Client: The target is 2-amino-4-hydroxy-6-hydroxymethyldihydropteridine diphosphokinase from Bacilli.

Target sequence: MTVRAFIGLGANIGDPVTQLEEALELLDKHADIDVVRVSSFYQTAPVGVLDQPDFTNACCEISTSLQPLDLLSFLQEVEQELGRIREKRWGPRTLDLDILLFGEENIKLESLIVPHPRMHERAFVIVPLAEIAPDIVVRDGKTAAEWKETLPDAGDITKRSPQDDIENE

Starting minibinder sequence: QFSPEERARFKRVFRRGMEVVRSISKRRSAIATFEREFTPAEVEILHRKYPGLELYAELVRRLRARQ

The two are predicted to dock like this:
Amino acid sequence: MTVRAFIGLGANIGDPVTQLEEALELLDKHADIDVVRVSSFYQTAPVGVLDQPDFTNACCEISTSLQPLDLLSFLQEVEQELGRIREKRWGPRTLDLDILLFGEENIKLESLIVPHPRMHERAFVIVPLAEIAPDIVVRDGKTAAEWKETLPDAGDITKRSPQDDIENE
Amino acid sequence: QFSPEERARFKRVFRRGMEVVRSISKRRSAIATFEREFTPAEVEILHRKYPGLELYAELVRRLRARQ
Repeated sequence: MTVRAFIGLGANIGDPVTQLEEALELLDKHADIDVVRVSSFYQTAPVGVLDQPDFTNACCEISTSLQPLDLLSFLQEVEQELGRIREKRWGPRTLDLDILLFGEENIKLESLIVPHPRMHERAFVIVPLAEIAPDIVVRDGKTAAEWKETLPDAGDITKRSPQDDIENE
Repeated sequence: QFSPEERARFKRVFRRGMEVVRSISKRRSAIATFEREFTPAEVEILHRKYPGLELYAELVRRLRARQ
């Protein structure tokens, strides 16, 4: 039996777009995971006087037959694999893969809390999620689209996709 | 629902599409490669999976305009 789940993806330093693309390919390659939909890639707009890490975020919808802890284990394997590859080429890197929602389940384990406890407060999670699943209920009966309308920093999030690096001729 | 063979095919299409996007620096070349290497049905699959990628949306618009 397959379950609809949502994965938050984030990467910084080096080439985060390529790192997120590689993570998505590894997810979809798994026999028990189908990547159903992928959001645009987003980044925080630069703030004048502050140096911020260049973080790129996305969300994907998957269909999976894995149990939540098995899915978590696999996401951790992807983080480790891409961290190893990126370290050799670009030095230490941070790739974050989080389970945001897993069907309609509420999971409160030492190693896993779903729905992700702070996702509704984070524009870098809600904006990509609302792009691909605006009607998904996130918290308090409110949808991703409804949470997006209330987030004051949603306007600081700009799209960045693989196509943005392709030159027009 | 999709058979195991169809699932495997769709996964290869997605992986190949991402490889093409990463390997091509010019939009015109990317469009030509996709039109040469992928069927219209495969381009529809790519767009359905990645609706925020404007390249796939443009490819779908081109295919529909030829009908």

Consultant: Every structure and every verdict on binding here is a computed prediction, not a measurement.

Client: What does F14→R do in the binder's first helix?

Consultant: It underperforms the starting sequence by a wide margin in silico. F14 rests against target D28, whereas the arginine mutant has no reliably predicted placement. Arginine could in principle pair with aspartate, so the result suggests that the ring's packing matters more here than complementary charge.

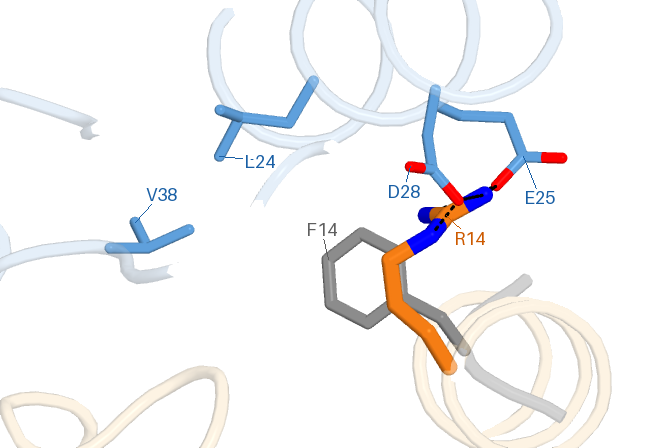
F14→R is shown with target L24, E25, D28 and V38, the old side chain in gray, the new one in orange and the target residues in blue. These views use one predicted model apiece and draw its polar contacts as dashes; the text follows the consensus of the predictions, so the two can differ.

Client: And F10→R, in the same helix?

Consultant: The calculation strongly favors it, so this mutant becomes the parent sequence, the one that later mutations are made from and compared with. Neither residue keeps a steady contact with the target, so direct contacts don't explain the gain. Replacing a hydrophobic ring with a charged group may simply suit the binder's surface.

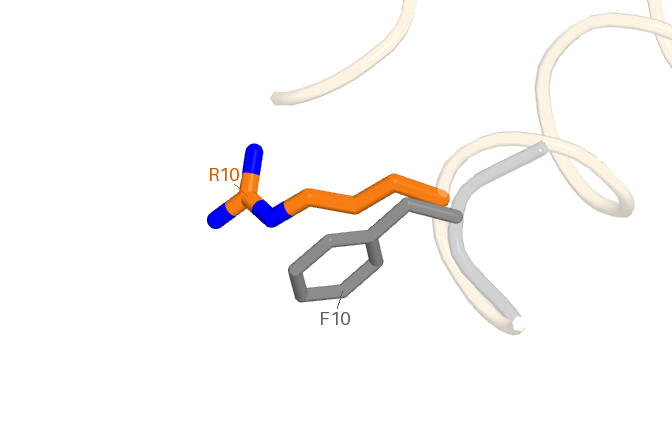
F10→R is shown with no target residue near enough to draw.

Client: How does E54→K fare in the fourth helix?

Consultant: It is heavily disfavored by the calculation. E54 only grazes target Q163, yet with lysine the binder's placement becomes uncertain. The charge reversal may be responsible, though so faint a contact says little about why.

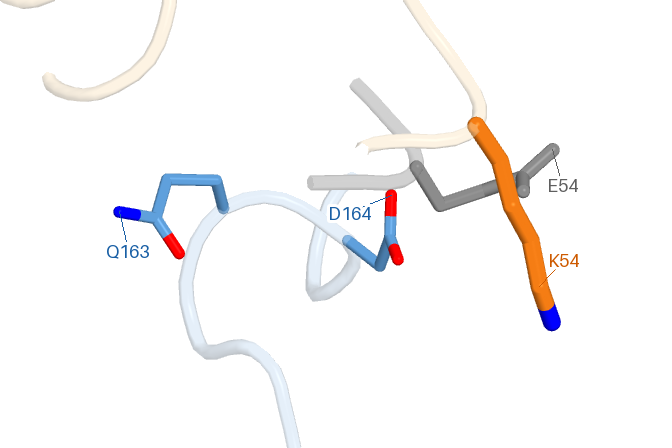
E54→K appears beside target Q163 and D164.

Client: What about R27→N in the second helix?

Consultant: This mutant underperforms badly in silico. R27 makes a backbone-to-backbone hydrogen bond with target E167, and with asparagine no dependable complex emerges. Asparagine has the same backbone groups, so the effect may be indirect, perhaps through its lower tendency to form a helix.

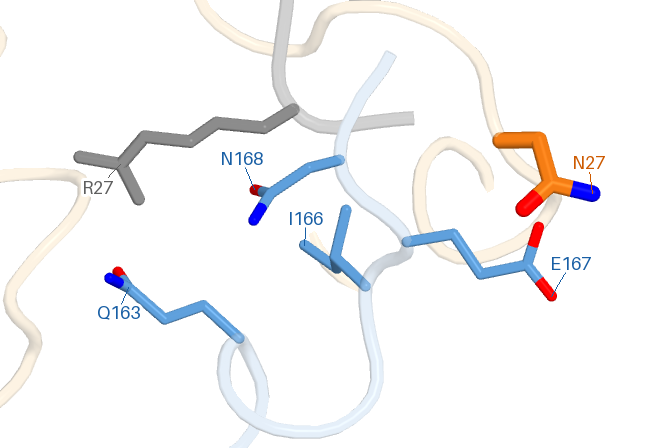
R27→N is overlaid on the parent sequence's pose, with target Q163, I166, E167 and N168.

Client: What happens with G52→R, in the loop before the fourth helix?

Consultant: The calculation strongly disfavors it. G52 lies just within reach of target S40 and E131, while the mutant cannot be placed with confidence. A long side chain may not fit there, or the loop may need glycine's backbone freedom.

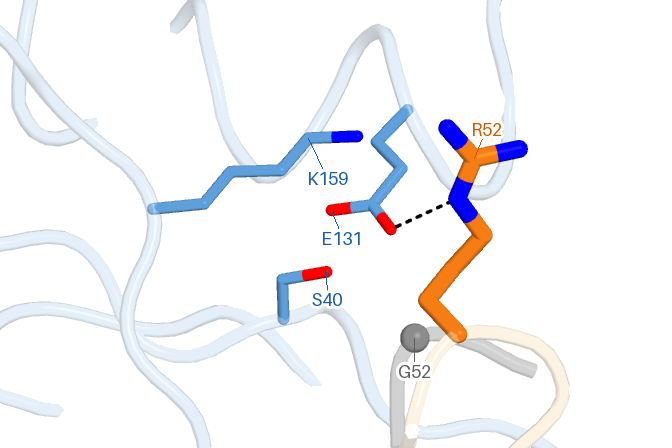
G52→R is drawn with target S40, E131 and K159.

Client: Back at binder position 54, how does E54→H compare?

Consultant: It falls far below the parent sequence in silico. The light touch on target Q163 gives way to no lasting contact. Histidine, like lysine, removes the negative charge, which may be their shared drawback.

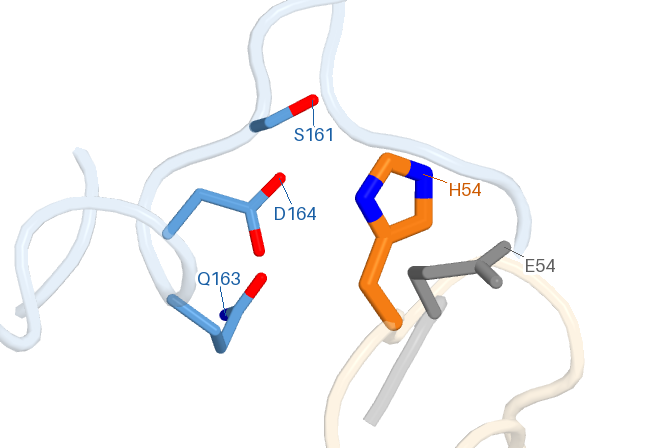
E54→H is shown near target S161, Q163 and D164.

Client: And the loop mutation L53→M?

Consultant: The calculation rates it about level with the parent sequence, which keeps its leucine. L53 sits against target P162, whereas methionine just brushes target E21. That particular packing seems dispensable, at least when the side chain stays hydrophobic and similar in size.

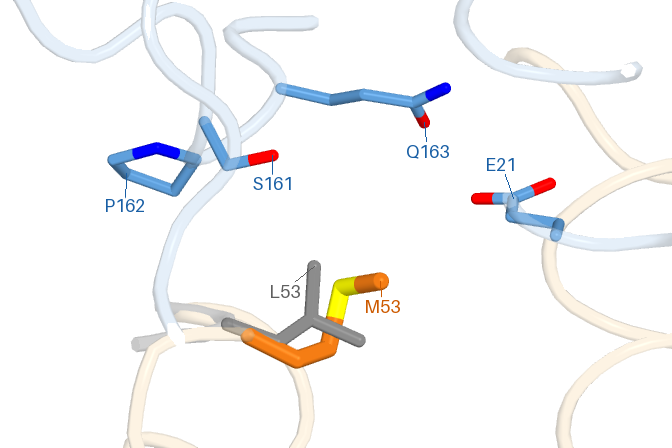
L53→M appears with target E21, S161, P162 and Q163.

Client: What does F14→I do?

Consultant: It underperforms severely in silico. The ring's packing against target D28 is gone, and isoleucine finds no steady partner. Binder K11 also loses its salt bridge to target D34 and its hydrogen bonds to the backbone of target H30 and I33. New contacts from binder R7, K11 and G52, to target I33, D28 and E131 respectively, evidently don't compensate. Taken with the arginine mutant, this suggests that position 14 needs the ring's shape as well as its hydrophobicity.

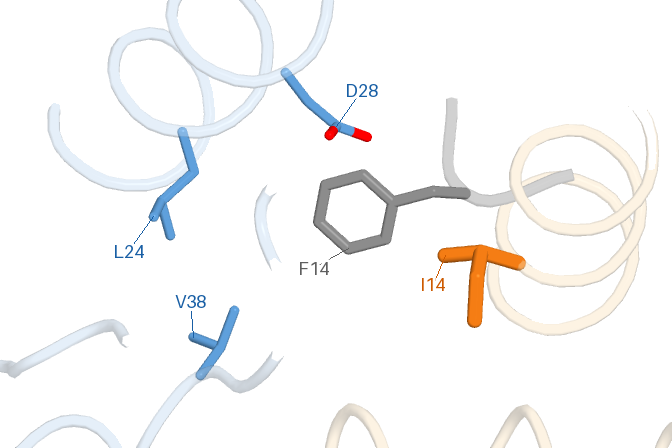
F14→I is drawn beside target L24, D28 and V38.

Client: How about E54→N?

Consultant: It is disfavored by the calculation, though less than lysine or histidine. A marginal contact with target Q163 is exchanged for one with target D164. All three replacements remove the carboxylate and all lose ground, so glutamate may serve the binder itself, perhaps by stabilizing the start of its helix.

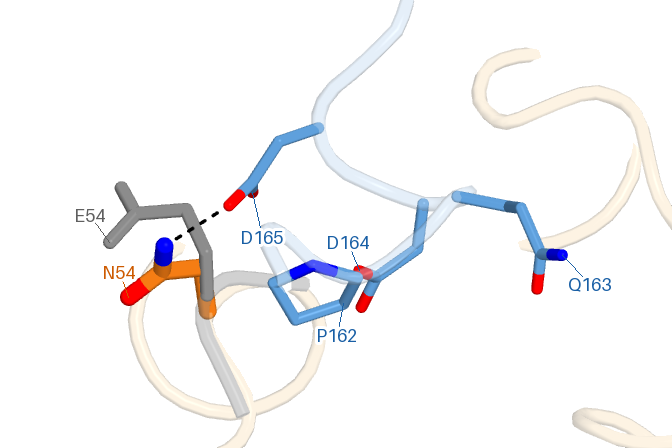
E54→N is shown with target P162, Q163, D164 and D165.

Client: What is the result of L55→Y, one residue along that helix?

Consultant: The mutant underperforms by a large margin in silico. L55 nestles against target Q163, but tyrosine leaves the model without a trustworthy arrangement. Its larger, rigid ring may not fit the space that leucine occupies.

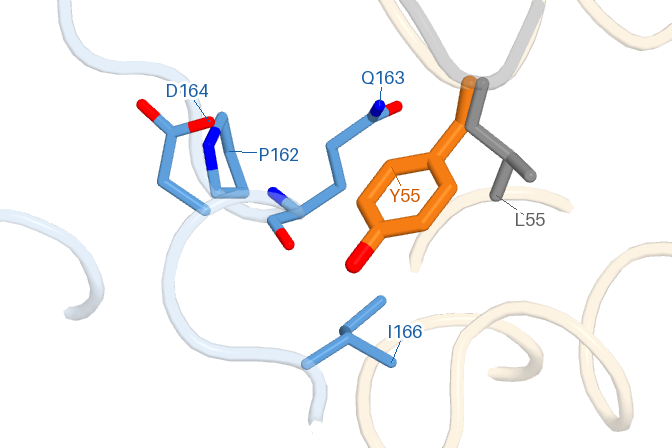
L55→Y is overlaid on the parent sequence's pose, with target P162, Q163, D164 and I166.

Client: And R48→E in the third helix?

Consultant: It outperforms the parent sequence in silico and is carried forward alongside F10→R. Both side chains only skim target V36 and R37. Elsewhere, binder G52 gains a backbone-to-backbone hydrogen bond with target V38, while binder S25 and R27 lose theirs with target E167. Glutamate may relieve repulsion from target R37 and let the nearby binder loop settle against that strand, although no salt bridge appears.

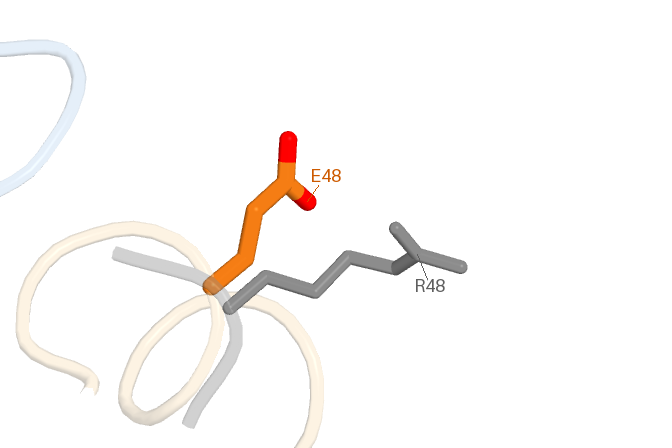
R48→E is shown without target residues, as none is close enough to draw.

Client: What does P51→R do in that loop?

Consultant: It is sharply disfavored by the calculation. P51 leans on target R37, and the mutant has no convincing docked position. The mutation probably costs the loop some rigidity while putting a positive charge beside another.

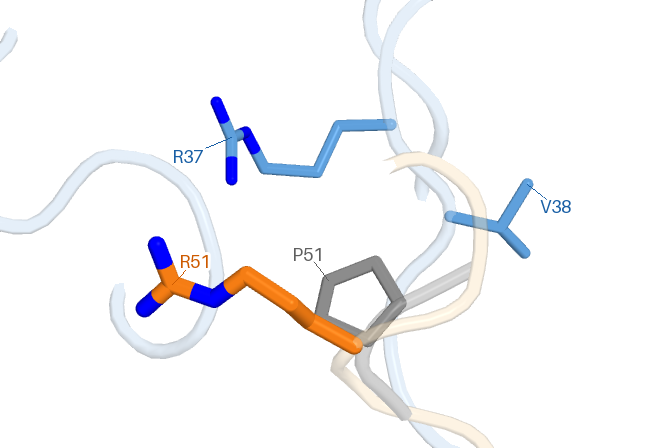
P51→R appears next to target R37 and V38.

Client: How does S25→D fare, in the loop after the first helix?

Consultant: In silico it underperforms greatly. Serine's slight contact with target I166 disappears, and aspartate holds no steady contact of its own. A new salt bridge between binder K11 and target D28 doesn't rescue it. One possible cause is repulsion from the acidic residues around target I166.

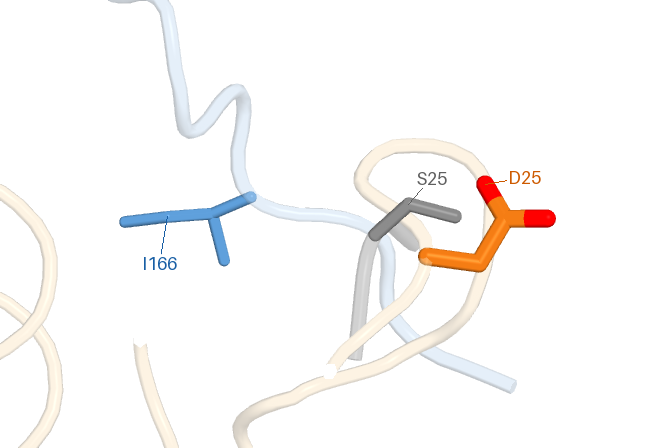
S25→D is drawn with target I166.

Client: What about R22→T in the first helix?

Consultant: The calculation puts it far behind the parent sequence. R22 forms a salt bridge with target E25, and with threonine the binding mode is no longer clear. Short and uncharged, threonine cannot replace that ion pair, which plausibly explains the drop.

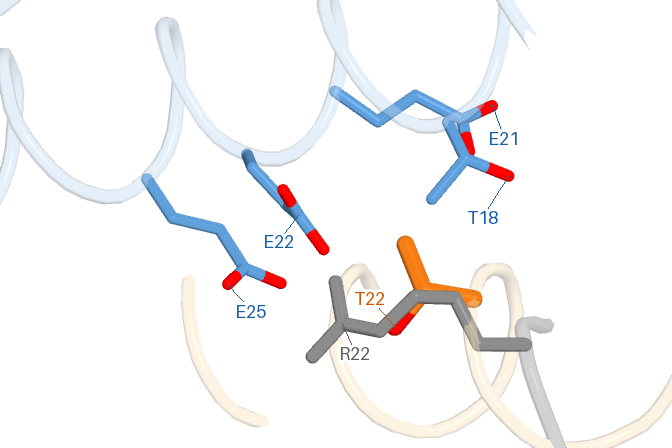
R22→T is shown with target T18, E21, E22 and E25.

Client: And Y50→E, in the loop after the third helix?

Consultant: This mutant is favored by the calculation and becomes the parent sequence. Y50 packs against target V38 and F41, while glutamate only grazes V38. The new contacts are on the binder's first helix: K11 packs against target D34, F14 against target V35, and R22 forms a salt bridge with target E21. Meanwhile, binder M18 loses its packing against target E21, K49 its salt bridge to target D28, and G52 its backbone bond to target V38. The benefit may come from a small shift in how the whole binder sits.

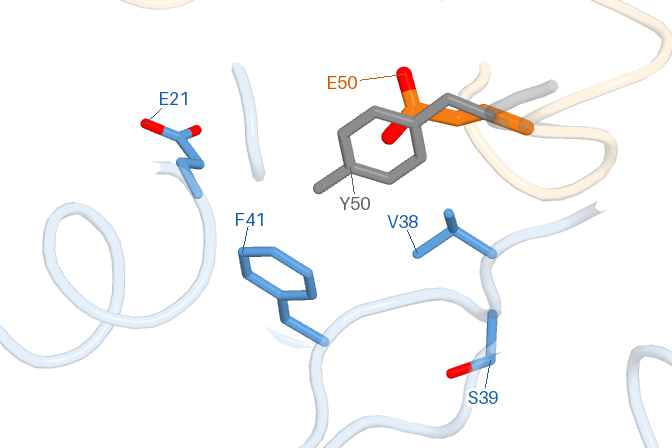
Y50→E appears with target E21, V38, S39 and F41.

Client: What happens with S25→G?

Consultant: It underperforms the parent sequence by a long way in silico. Serine now lightly touches target Q163, whereas glycine brushes target D165 and I166, and binder E50 gains packing against target V38. These changes don't explain the loss. Since aspartate also does poorly, serine may help to hold the loop's shape.

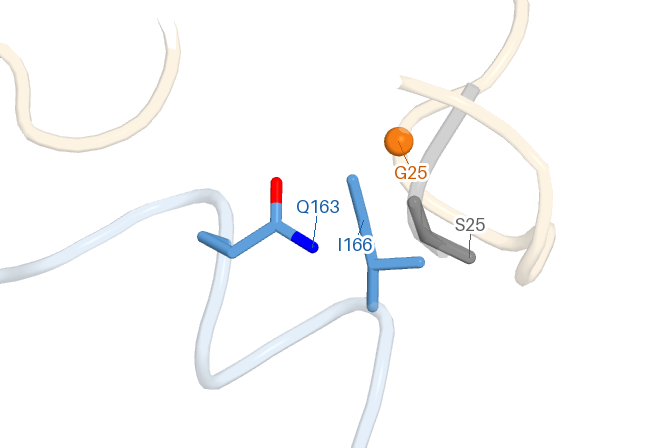
S25→G is drawn beside target Q163 and I166.

Client: Which sequence ranks highest overall?

Consultant: The one carrying F10→R, R48→E and Y50→E. It far outperforms the start in silico, and its interface is predicted with confidence.

Its sequence is: QFSPEERARRKRVFRRGMEVVRSISKRRSAIATFEREFTPAEVEILHEKEPGLELYAELVRRLRARQ

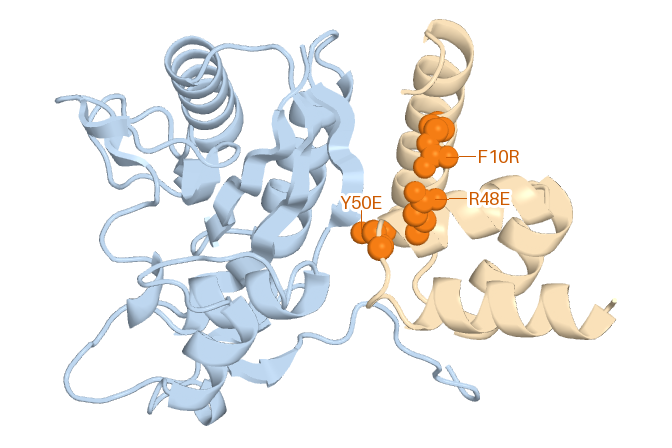
The whole final complex is shown with the target in pale blue, the binder in pale orange and the side chains from F10→R, R48→E and Y50→E as orange spheres.

Client: So what does this target want from a binder?

Consultant: The predictions favor long, positive side chains on the binder's first helix, facing an acidic patch. R7 and K11 pair with target D34 and hydrogen-bond to the nearby target backbone, while R22 pairs with target E21 and E25. Between them, aromatic F14 lies against target D28 and V35, and M18 against target E25. Binder V21 and I24 add backbone hydrogen bonds to target Q163.

Along the target's strand, binder K49 hydrogen-bonds to the backbone of V35 and V38, and binder P51 packs against R37. Here the predictions favor glutamate at binder positions 48 and 50, with proline kept at 51, glycine at 52, leucine or methionine at 53, glutamate at 54 and leucine at 55.

They disfavor adding positive charge at binder positions 51, 52 or 54, exchanging F14 for arginine or isoleucine, and shortening R22 to threonine. They also prefer arginine at binder positions 10 and 27 and serine at 25, so a residue with little direct contact is not necessarily free to change.